Engineer: The target is an acyl carrier protein from Cytophagales: MYVSTTTSPAHSRPSIEQQVFRIISKRKAIRASRVRKTASLARDLRFDTVDVVDIILELERNFSIVIPDEVPLYTVGDFVRYVRDHAAAA

The starting antibody Fv, with its heavy chain (HC) and light chain (LC) each numbered sequentially, is: VH: QVQLVQSGAEVKKPGSSVKVSCKASGGTFSRNVINWVRQAPGQGLEWMGGILPSFSITNYAQKFQGRVTITADKSTSTAYMELSSLRSEDTAVYYCARVPLGGGGLGYGMDVWGQGTTVTVSS VL: QSVLTQPPSASGTPGQRVTISCSGSSSNIGRGGVNWYQQLPGTAPKLLIYDNNKRPSGVPDRFSGSKSGTSASLAISGLQSEDEADYYCAAVDSRTIDPVFGGGIKLTVL

Computed backbone of the complex, before any changes:
Amino acid sequence: MYVSTTTSPAHSRPSIEQQVFRIISKRKAIRASRVRKTASLARDLRFDTVDVVDIILELERNFSIVIPDEVPLYTVGDFVRYVRDHAAAA
Amino acid sequence: QVQLVQSGAEVKKPGSSVKVSCKASGGTFSRNVINWVRQAPGQGLEWMGGILPSFSITNYAQKFQGRVTITADKSTSTAYMELSSLRSEDTAVYYCARVPLGGGGLGYGMDVWGQGTTVTVSS
Amino acid sequence: QSVLTQPPSASGTPGQRVTISCSGSSSNIGRGGVNWYQQLPGTAPKLLIYDNNKRPSGVPDRFSGSKSGTSASLAISGLQSEDEADYYCAAVDSRTIDPVFGGGIKLTVL
Repeated sequence: MYVSTTTSPAHSRPSIEQQVFRIISKRKAIRASRVRKTASLARDLRFDTVDVVDIILELERNFSIVIPDEVPLYTVGDFVRYVRDHAAAA
Repeated sequence: QVQLVQSGAEVKKPGSSVKVSCKASGGTFSRNVINWVRQAPGQGLEWMGGILPSFSITNYAQKFQGRVTITADKSTSTAYMELSSLRSEDTAVYYCARVPLGGGGLGYGMDVWGQGTTVTVSS
Repeated sequence: QSVLTQPPSASGTPGQRVTISCSGSSSNIGRGGVNWYQQLPGTAPKLLIYDNNKRPSGVPDRFSGSKSGTSASLAISGLQSEDEADYYCAAVDSRTIDPVFGGGIKLTVL
């Protein structure tokens, strides 16, 4: 009499960095691989005012955070750091 | 409370330029999008462009690309819209309006409007 | 020519419910939130509804918004004479990333 046991593969969750990159890259259909932490949203990615508003609102919703207006956010890395530091500690 | 106060009415000749100002008070200027929307007599609302000073981002509707310049002076909390090569069809009321940036925002809702600036283009 | 289409006018009598329509496409209303603006005669527009159906502080609950597919509606219940105004729908067009307005609808209260 044979008893078979099977283990399911572990699920992986995207990192905060990967999630932020996905949110940013879906604006203007930019490939995720071109979204680098050093990239400026304005200068390098050439986002419009609507893009920035939408990105901020989506980050606030997805991570249950508030991004205060005083925070100096210019590059993709600035957003990643802010979200990483302020996402619910969970 | 946030208020946007615009410069006074202008009468201009065809071919000239106009620069309208929009001064913000009662809130944070550099962290809002300031949009410019115009309305010709008896016509609807038409978006011209906007500026987000904190990110140094400015964008324009394609129709106005090359004729409109939108700027901001953070030190005076004032946005400007300059429209060049004026024609009679540019006769309109020009509004500035803000979109708050995050922090319980309103999507791209323009929640505060200036009183409007009438620009008349006539020969 | 407006990206969002509204009928040019509508009318109602005091106390009635009036519905104002706005038609768009999958690139604007079909993808994002719809805002509504009220413009009383001789005044600047005022944000009436945002994100399809939400009211800013100070807007009476007799104003309500809804969206279905690529169309949006503004409903005004208990119509009052001061509701006589122009009403504009607005959205962001995902192709241009620009705010776009409907052509506006003049509501007359008879």

How does it sit?

Analyst: All structures and binding effects here are computed, and none is an experimental measurement. The Fv covers a largely hydrophobic target helix bearing Thr49, Val50, Val52, Val53 and Ile56, using mainly CDR-H2, CDR-H3 and CDR-L3. Acidic residues border this patch: target Asp48 lies against CDR-H2 and CDR-L3, Glu60 hydrogen-bonds to the CDR-H3 backbone, and Asp69 forms a salt bridge with HC Arg31.

Engineer: Each step is compared with the parent, the best design so far. What does HC G50H do?

Analyst: It is predicted to impair binding. HC Gly50 in CDR-H2 only grazes target Thr49. The variant has no reliable pose, so it is only an inference that an imidazole ring lacks room there.

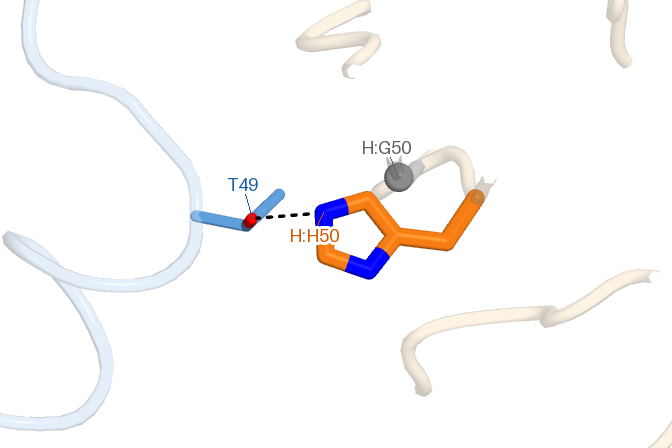
HC G50H beside target Thr49, with the old residue gray, the new one orange and the target blue. Only one of the repeated predictions is pictured each time, with dashes for its possible hydrogen bonds; the discussion ignores those that don't recur across predictions.

Engineer: And HC N59Y, in the same loop?

Analyst: Predicted affinity is lower. HC Asn59 rests against target Asp48 and hydrogen-bonds to Thr49. The tyrosine cannot be placed with confidence, but its much longer side chain is unlikely to reproduce that close polar contact.

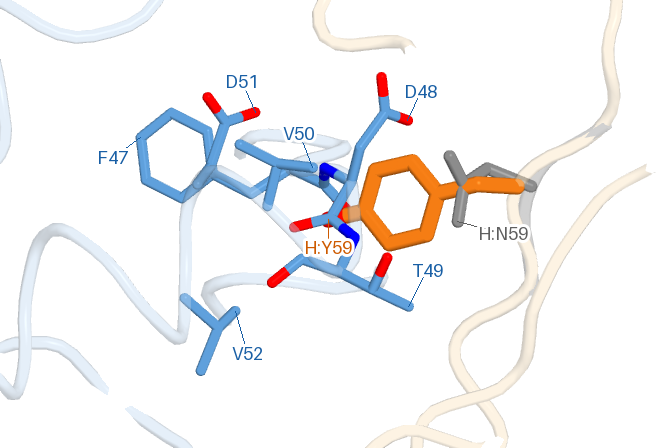
HC N59Y overlaid on the parent's pose, near target Asp48 and Thr49.

Engineer: What about HC Y108H in CDR-H3?

Analyst: This is predicted to improve binding, and it becomes the parent. Histidine gives up the tyrosine's hydrogen bond to target Thr49, keeps the packing against Val50 and Val53, and bonds to Asp54. The smaller ring seems well suited to this boundary between nonpolar and acidic surface. Elsewhere, HC Arg31 gains hydrogen bonds to the target backbone at Asp69 and Val71, HC Gly103 gains one at target Ile67, and LC Asp98 no longer sits near the like charge of target Asp48.

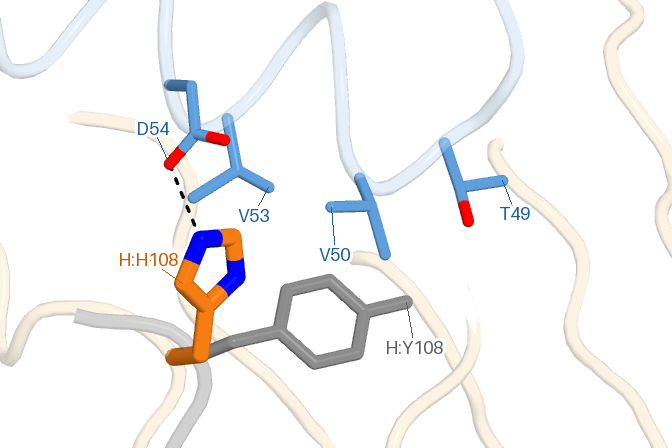
HC Y108H with target Thr49, Val50, Val53 and Asp54.

Engineer: How does HC G50R + G103L fare?

Analyst: Predicted affinity is much lower, and there is no dependable pose. In the parent, HC Gly50 lies by target Thr49, while the HC Gly103 backbone bonds to target Glu60 and Ile67. Large side chains could crowd either site, and their effects cannot be separated.

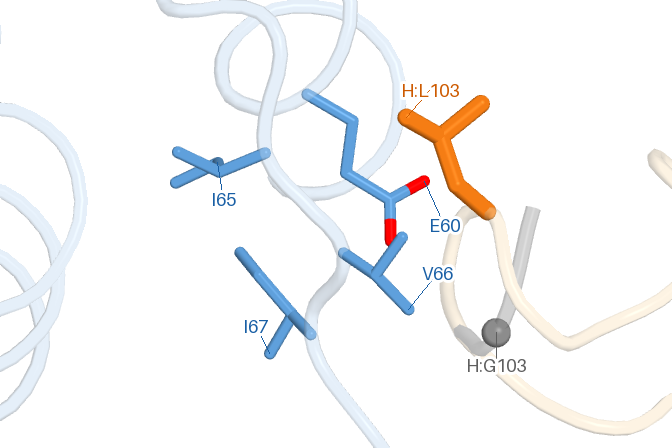
HC G103L with target Glu60, Ile65, Val66 and Ile67.

Engineer: And HC L52I + N59Y?

Analyst: The pair is predicted to impair binding. HC Leu52 normally touches target Val52, and HC Asn59 bonds to both the side chain and backbone of target Thr49. The new contacts are uncertain. Tyrosine was already unfavorable alone, so this says little about isoleucine.

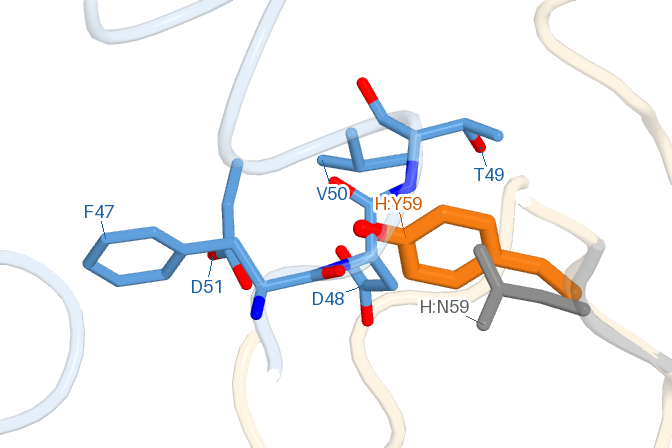
HC N59Y superimposed on the parent's pose, with target Phe47 through Asp51.

Engineer: What happens with HC L52S + H108G?

Analyst: Predicted affinity is far lower. No trustworthy structure emerges, but both mutations remove material from the interface: the leucine covering target Val52, and the ring that meets Val50, Val53 and Asp54. Lost packing on the helix is a plausible cause.

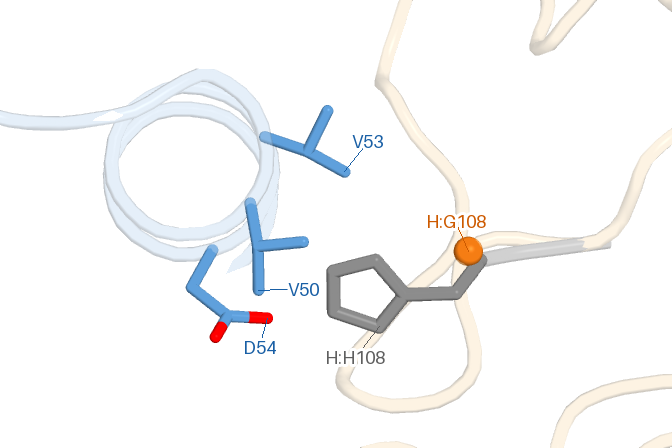
HC H108G overlaid on the parent's pose, with target Val50, Val53 and Asp54.

Engineer: What about HC I57H + G107K?

Analyst: It is predicted to impair binding severely. In the parent, HC Ile57 fits against target Ala42, Phe47, Asp48 and Thr49, and HC Gly107 skims target Val53 and Leu57. Polar or charged replacements may suit these surfaces poorly, though the variant's pose is too uncertain to tell.

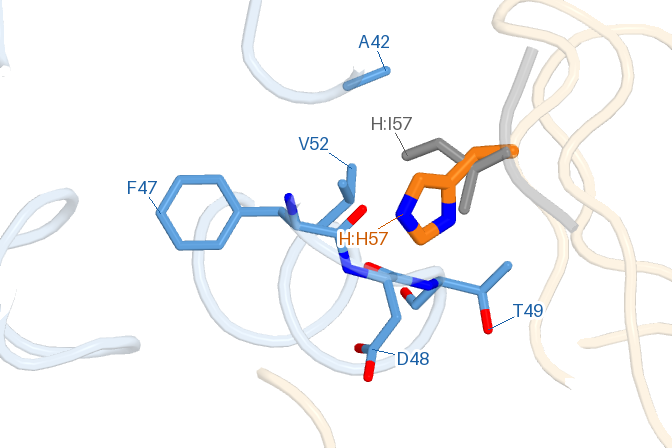
HC I57H laid over the parent's pose, near target Ala42, Phe47, Asp48 and Thr49.

Engineer: On the other chain, what does LC I97S do?

Analyst: Predicted affinity is higher, so the serine is carried forward. The CDR-L3 isoleucine lay against target Asp48 and Val50, whereas serine hydrogen-bonds to Asp48. Giving that carboxylate a polar partner appears to be worth more than the lost hydrophobic contact.

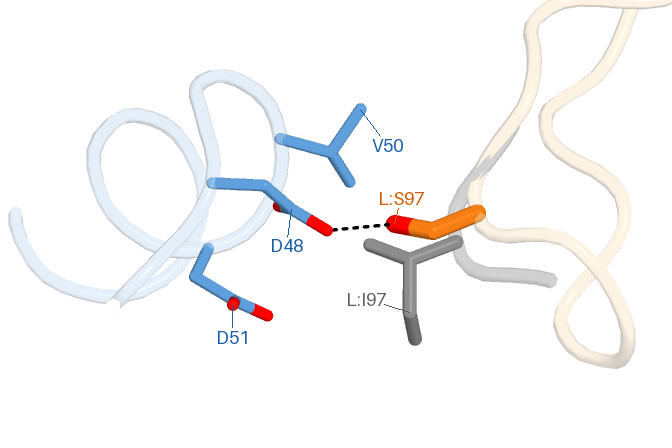
LC I97S with target Asp48, Val50 and Asp51.

Engineer: And HC T28M in CDR-H1?

Analyst: Predicted binding is essentially unchanged, and the parent stays. Threonine touches target Asp69, and methionine reaches Glu70 as well. A nonpolar chain probably earns little by lying along acidic loop residues.

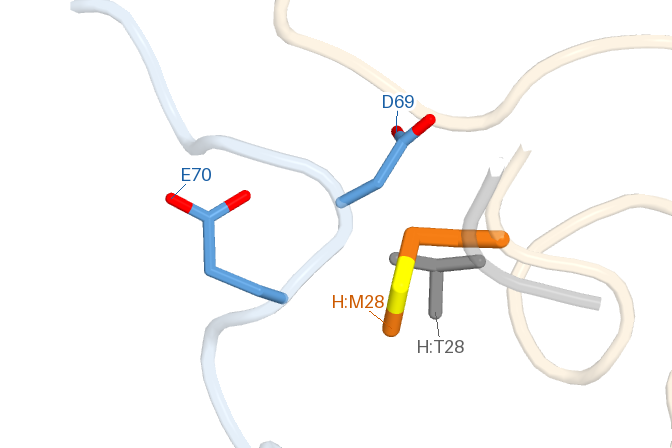
HC T28M with target Asp69 and Glu70.

Engineer: How about HC I51Q + I57Q?

Analyst: This step is predicted to impair binding greatly. HC position 51 has only marginal contact with target Thr49 either way. HC Gln57 still meets target Asp48 and Thr49 but loses the isoleucine's contact with Ala42. That loss may matter, or HC Gln51 may unsettle the loop itself; neither mutation is isolated.

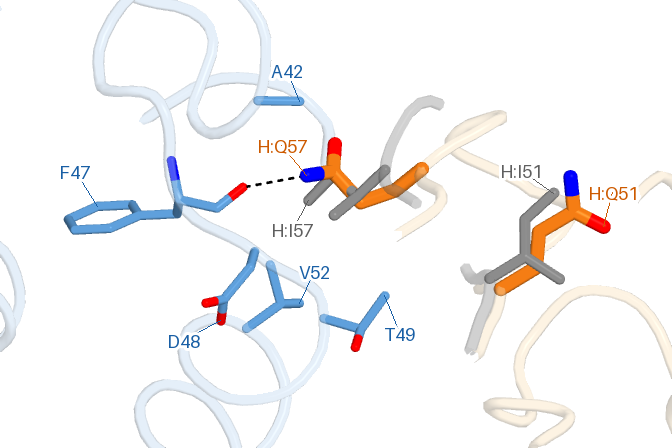
HC I51Q + I57Q near target Ala42, Asp48 and Thr49.

Engineer: What does HC G103N do?

Analyst: Predicted affinity is about level, so glycine remains. Asparagine keeps the backbone hydrogen bond to target Glu60 and adds contact with Val66, but the bond to the Ile67 backbone goes, as does the contact of HC Phe55 with target Tyr74. Gains and losses may cancel.

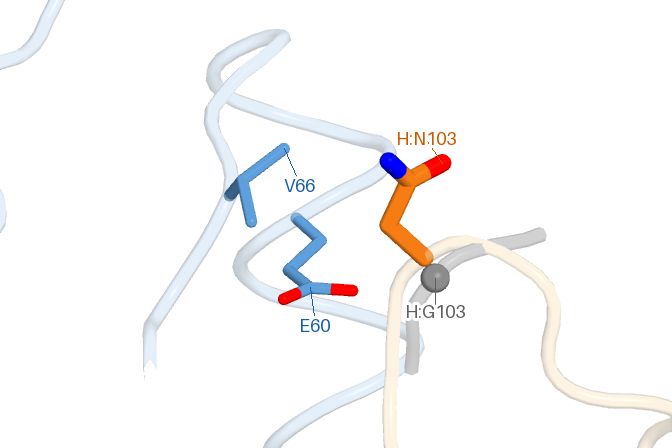
HC G103N with target Glu60 and Val66, the parent overlaid on the new pose.

Engineer: And HC F55I + N59S?

Analyst: There is little predicted change, and the pair is not kept. Isoleucine retains the phenylalanine's contacts with target Leu41 and Tyr74 but not Val52, Leu73 or Phe79, and HC Leu101 also loses target Val52. Serine no longer leans on target Asp48, yet preserves the hydrogen bonds to Thr49, suggesting that a small polar residue can serve here. The contacts do not explain why so much lost packing costs so little.

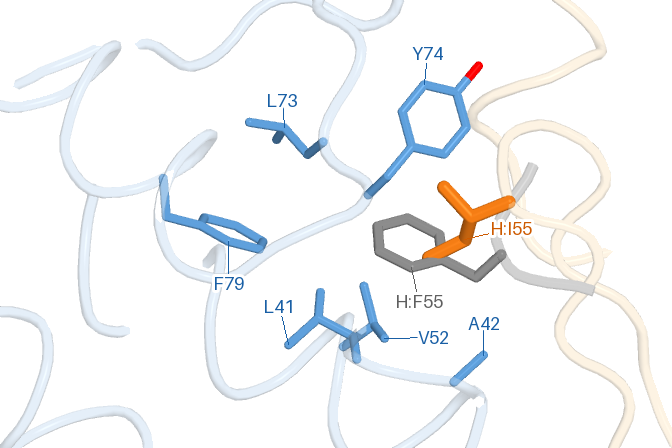
HC F55I among target Leu41, Val52, Leu73, Tyr74 and Phe79.

Engineer: What about HC T28S + L101V?

Analyst: Together they are predicted to improve binding, and both enter the parent. HC Ser28 touches target Asp69 as threonine did. HC Val101 keeps the leucine's contacts with target Val53 and Ile56 but not Val52, and HC Phe55 loses target Tyr74. Smaller side chains may let the loops settle more easily, but the contacts show no clear cause, and neither mutation can be credited alone.

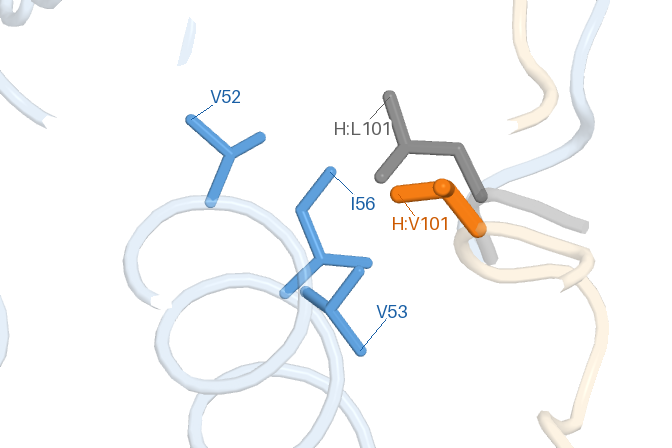
HC L101V with target Val52, Val53 and Ile56.

Engineer: How does LC D51E in CDR-L2 compare?

Analyst: Its predicted affinity is higher, making it the new parent. Both acids form a salt bridge with target Arg61, and glutamate's extra methylene may allow better geometry. The gain comes despite HC Gly103 losing its backbone bond to target Ile67.

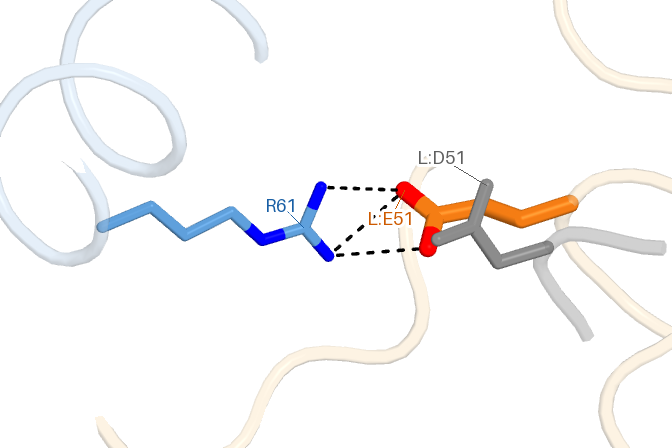
LC D51E with target Arg61.

Engineer: And HC N59Y + LC S97T?

Analyst: Predicted affinity is much lower, with no well-defined pose. The original residues hydrogen-bond to target Thr49 and Asp48, respectively. Tyrosine is the likelier culprit given its effect alone, although threonine's added methyl could contribute.

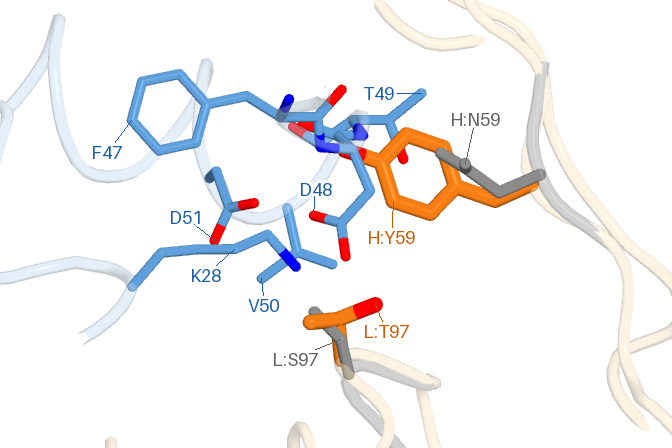
HC N59Y + LC S97T overlaid on the parent's pose, around target Asp48, Thr49 and Val50.

Engineer: What comes of HC V33E + G105A?

Analyst: It is predicted to impair binding sharply. In the parent, HC Val33 sits against target Thr49, and HC Gly105 just brushes target Leu57. Burying a negative charge against an already acidic face could be costly, but the variant's geometry is unresolved and the alanine's share is unknown.

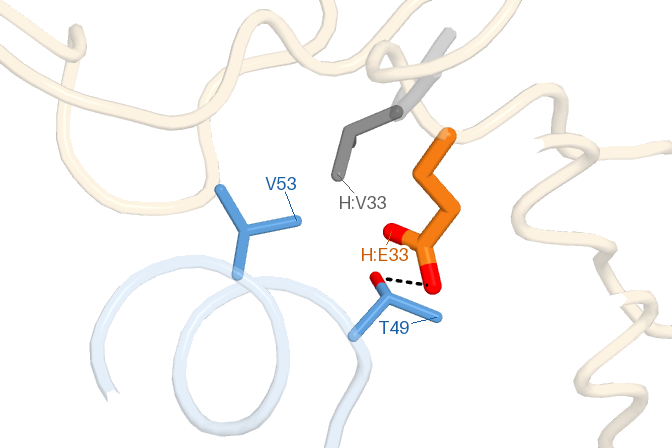
HC V33E with target Thr49 and Val53.

Engineer: What about HC G107Y?

Analyst: Predicted binding is much the same, so the parent stands. Glycine has only glancing contact with target Val53 and Leu57, while tyrosine lies properly against Leu57. That packing may be offset by the loss of glycine's backbone freedom.

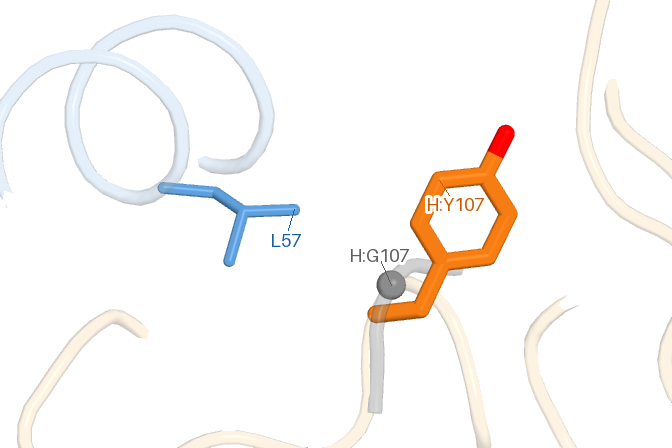
HC G107Y with target Leu57.

Engineer: And HC I57L + V99L?

Analyst: Predicted affinity is lower. HC Leu57 keeps target Ala42, Asp48 and Thr49 and adds Val52, while HC position 99 meets target Val53 either way. HC Gly104 gains a backbone bond to target Glu60 and LC Ser97 reaches target Val50, but HC Val33 loses target Thr49. The leucines may distort the fit around that threonine, though the contacts alone do not settle it.

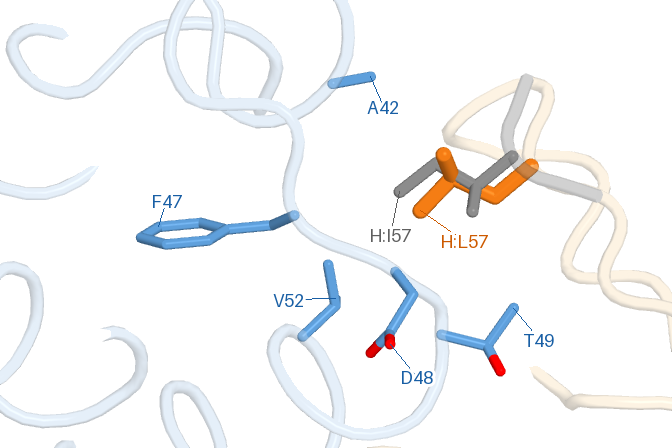
HC I57L near target Ala42, Asp48, Thr49 and Val52.

Engineer: Which design is best overall?

Analyst: The one with HC T28S + L101V + Y108H and LC D51E + I97S. Its predicted affinity is far higher than the starting design's, and its interface is modelled with confidence: VH: QVQLVQSGAEVKKPGSSVKVSCKASGGSFSRNVINWVRQAPGQGLEWMGGILPSFSITNYAQKFQGRVTITADKSTSTAYMELSSLRSEDTAVYYCARVPVGGGGLGHGMDVWGQGTTVTVSS VL: QSVLTQPPSASGTPGQRVTISCSGSSSNIGRGGVNWYQQLPGTAPKLLIYENNKRPSGVPDRFSGSKSGTSASLAISGLQSEDEADYYCAAVDSRTSDPVFGGGIKLTVL

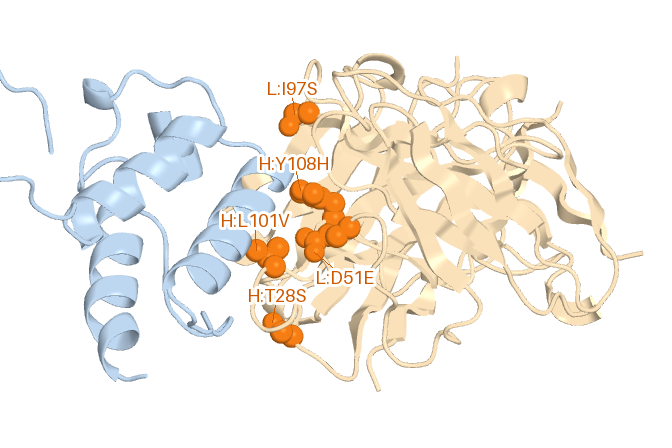
The whole final complex, with the target pale blue, the binder pale orange and side chains that differ from the start as orange spheres.

Engineer: What does this target want from a binder?

Analyst: The predictions favor a closely fitted nonpolar center. HC Val33 and Ile57 flank target Thr49, HC Leu52 and Phe55 cover target Val52, HC Val99 and Val101 meet target Val53, and LC Val92 meets target Val50.

Around that center, they favor matched polar partners: a small hydrogen-bonding residue at HC position 59 for target Thr49, HC His108 for target Asp54, LC Ser97 for target Asp48, and LC Glu51 for target Arg61. The HC Gly103 backbone serves target Glu60, while HC Ser28 and Arg31 hydrogen-bond to the target loop at Asp69 and Pro68.

They disfavor tyrosine at HC position 59 and bulk at HC position 50. Combinations that put an acid at HC position 33, make HC position 57 polar, or strip down HC positions 52 and 108 also fare badly. Larger side chains at HC positions 28, 103 and 107 bring no predicted gain, so fit and chemistry appear to matter more than added contact.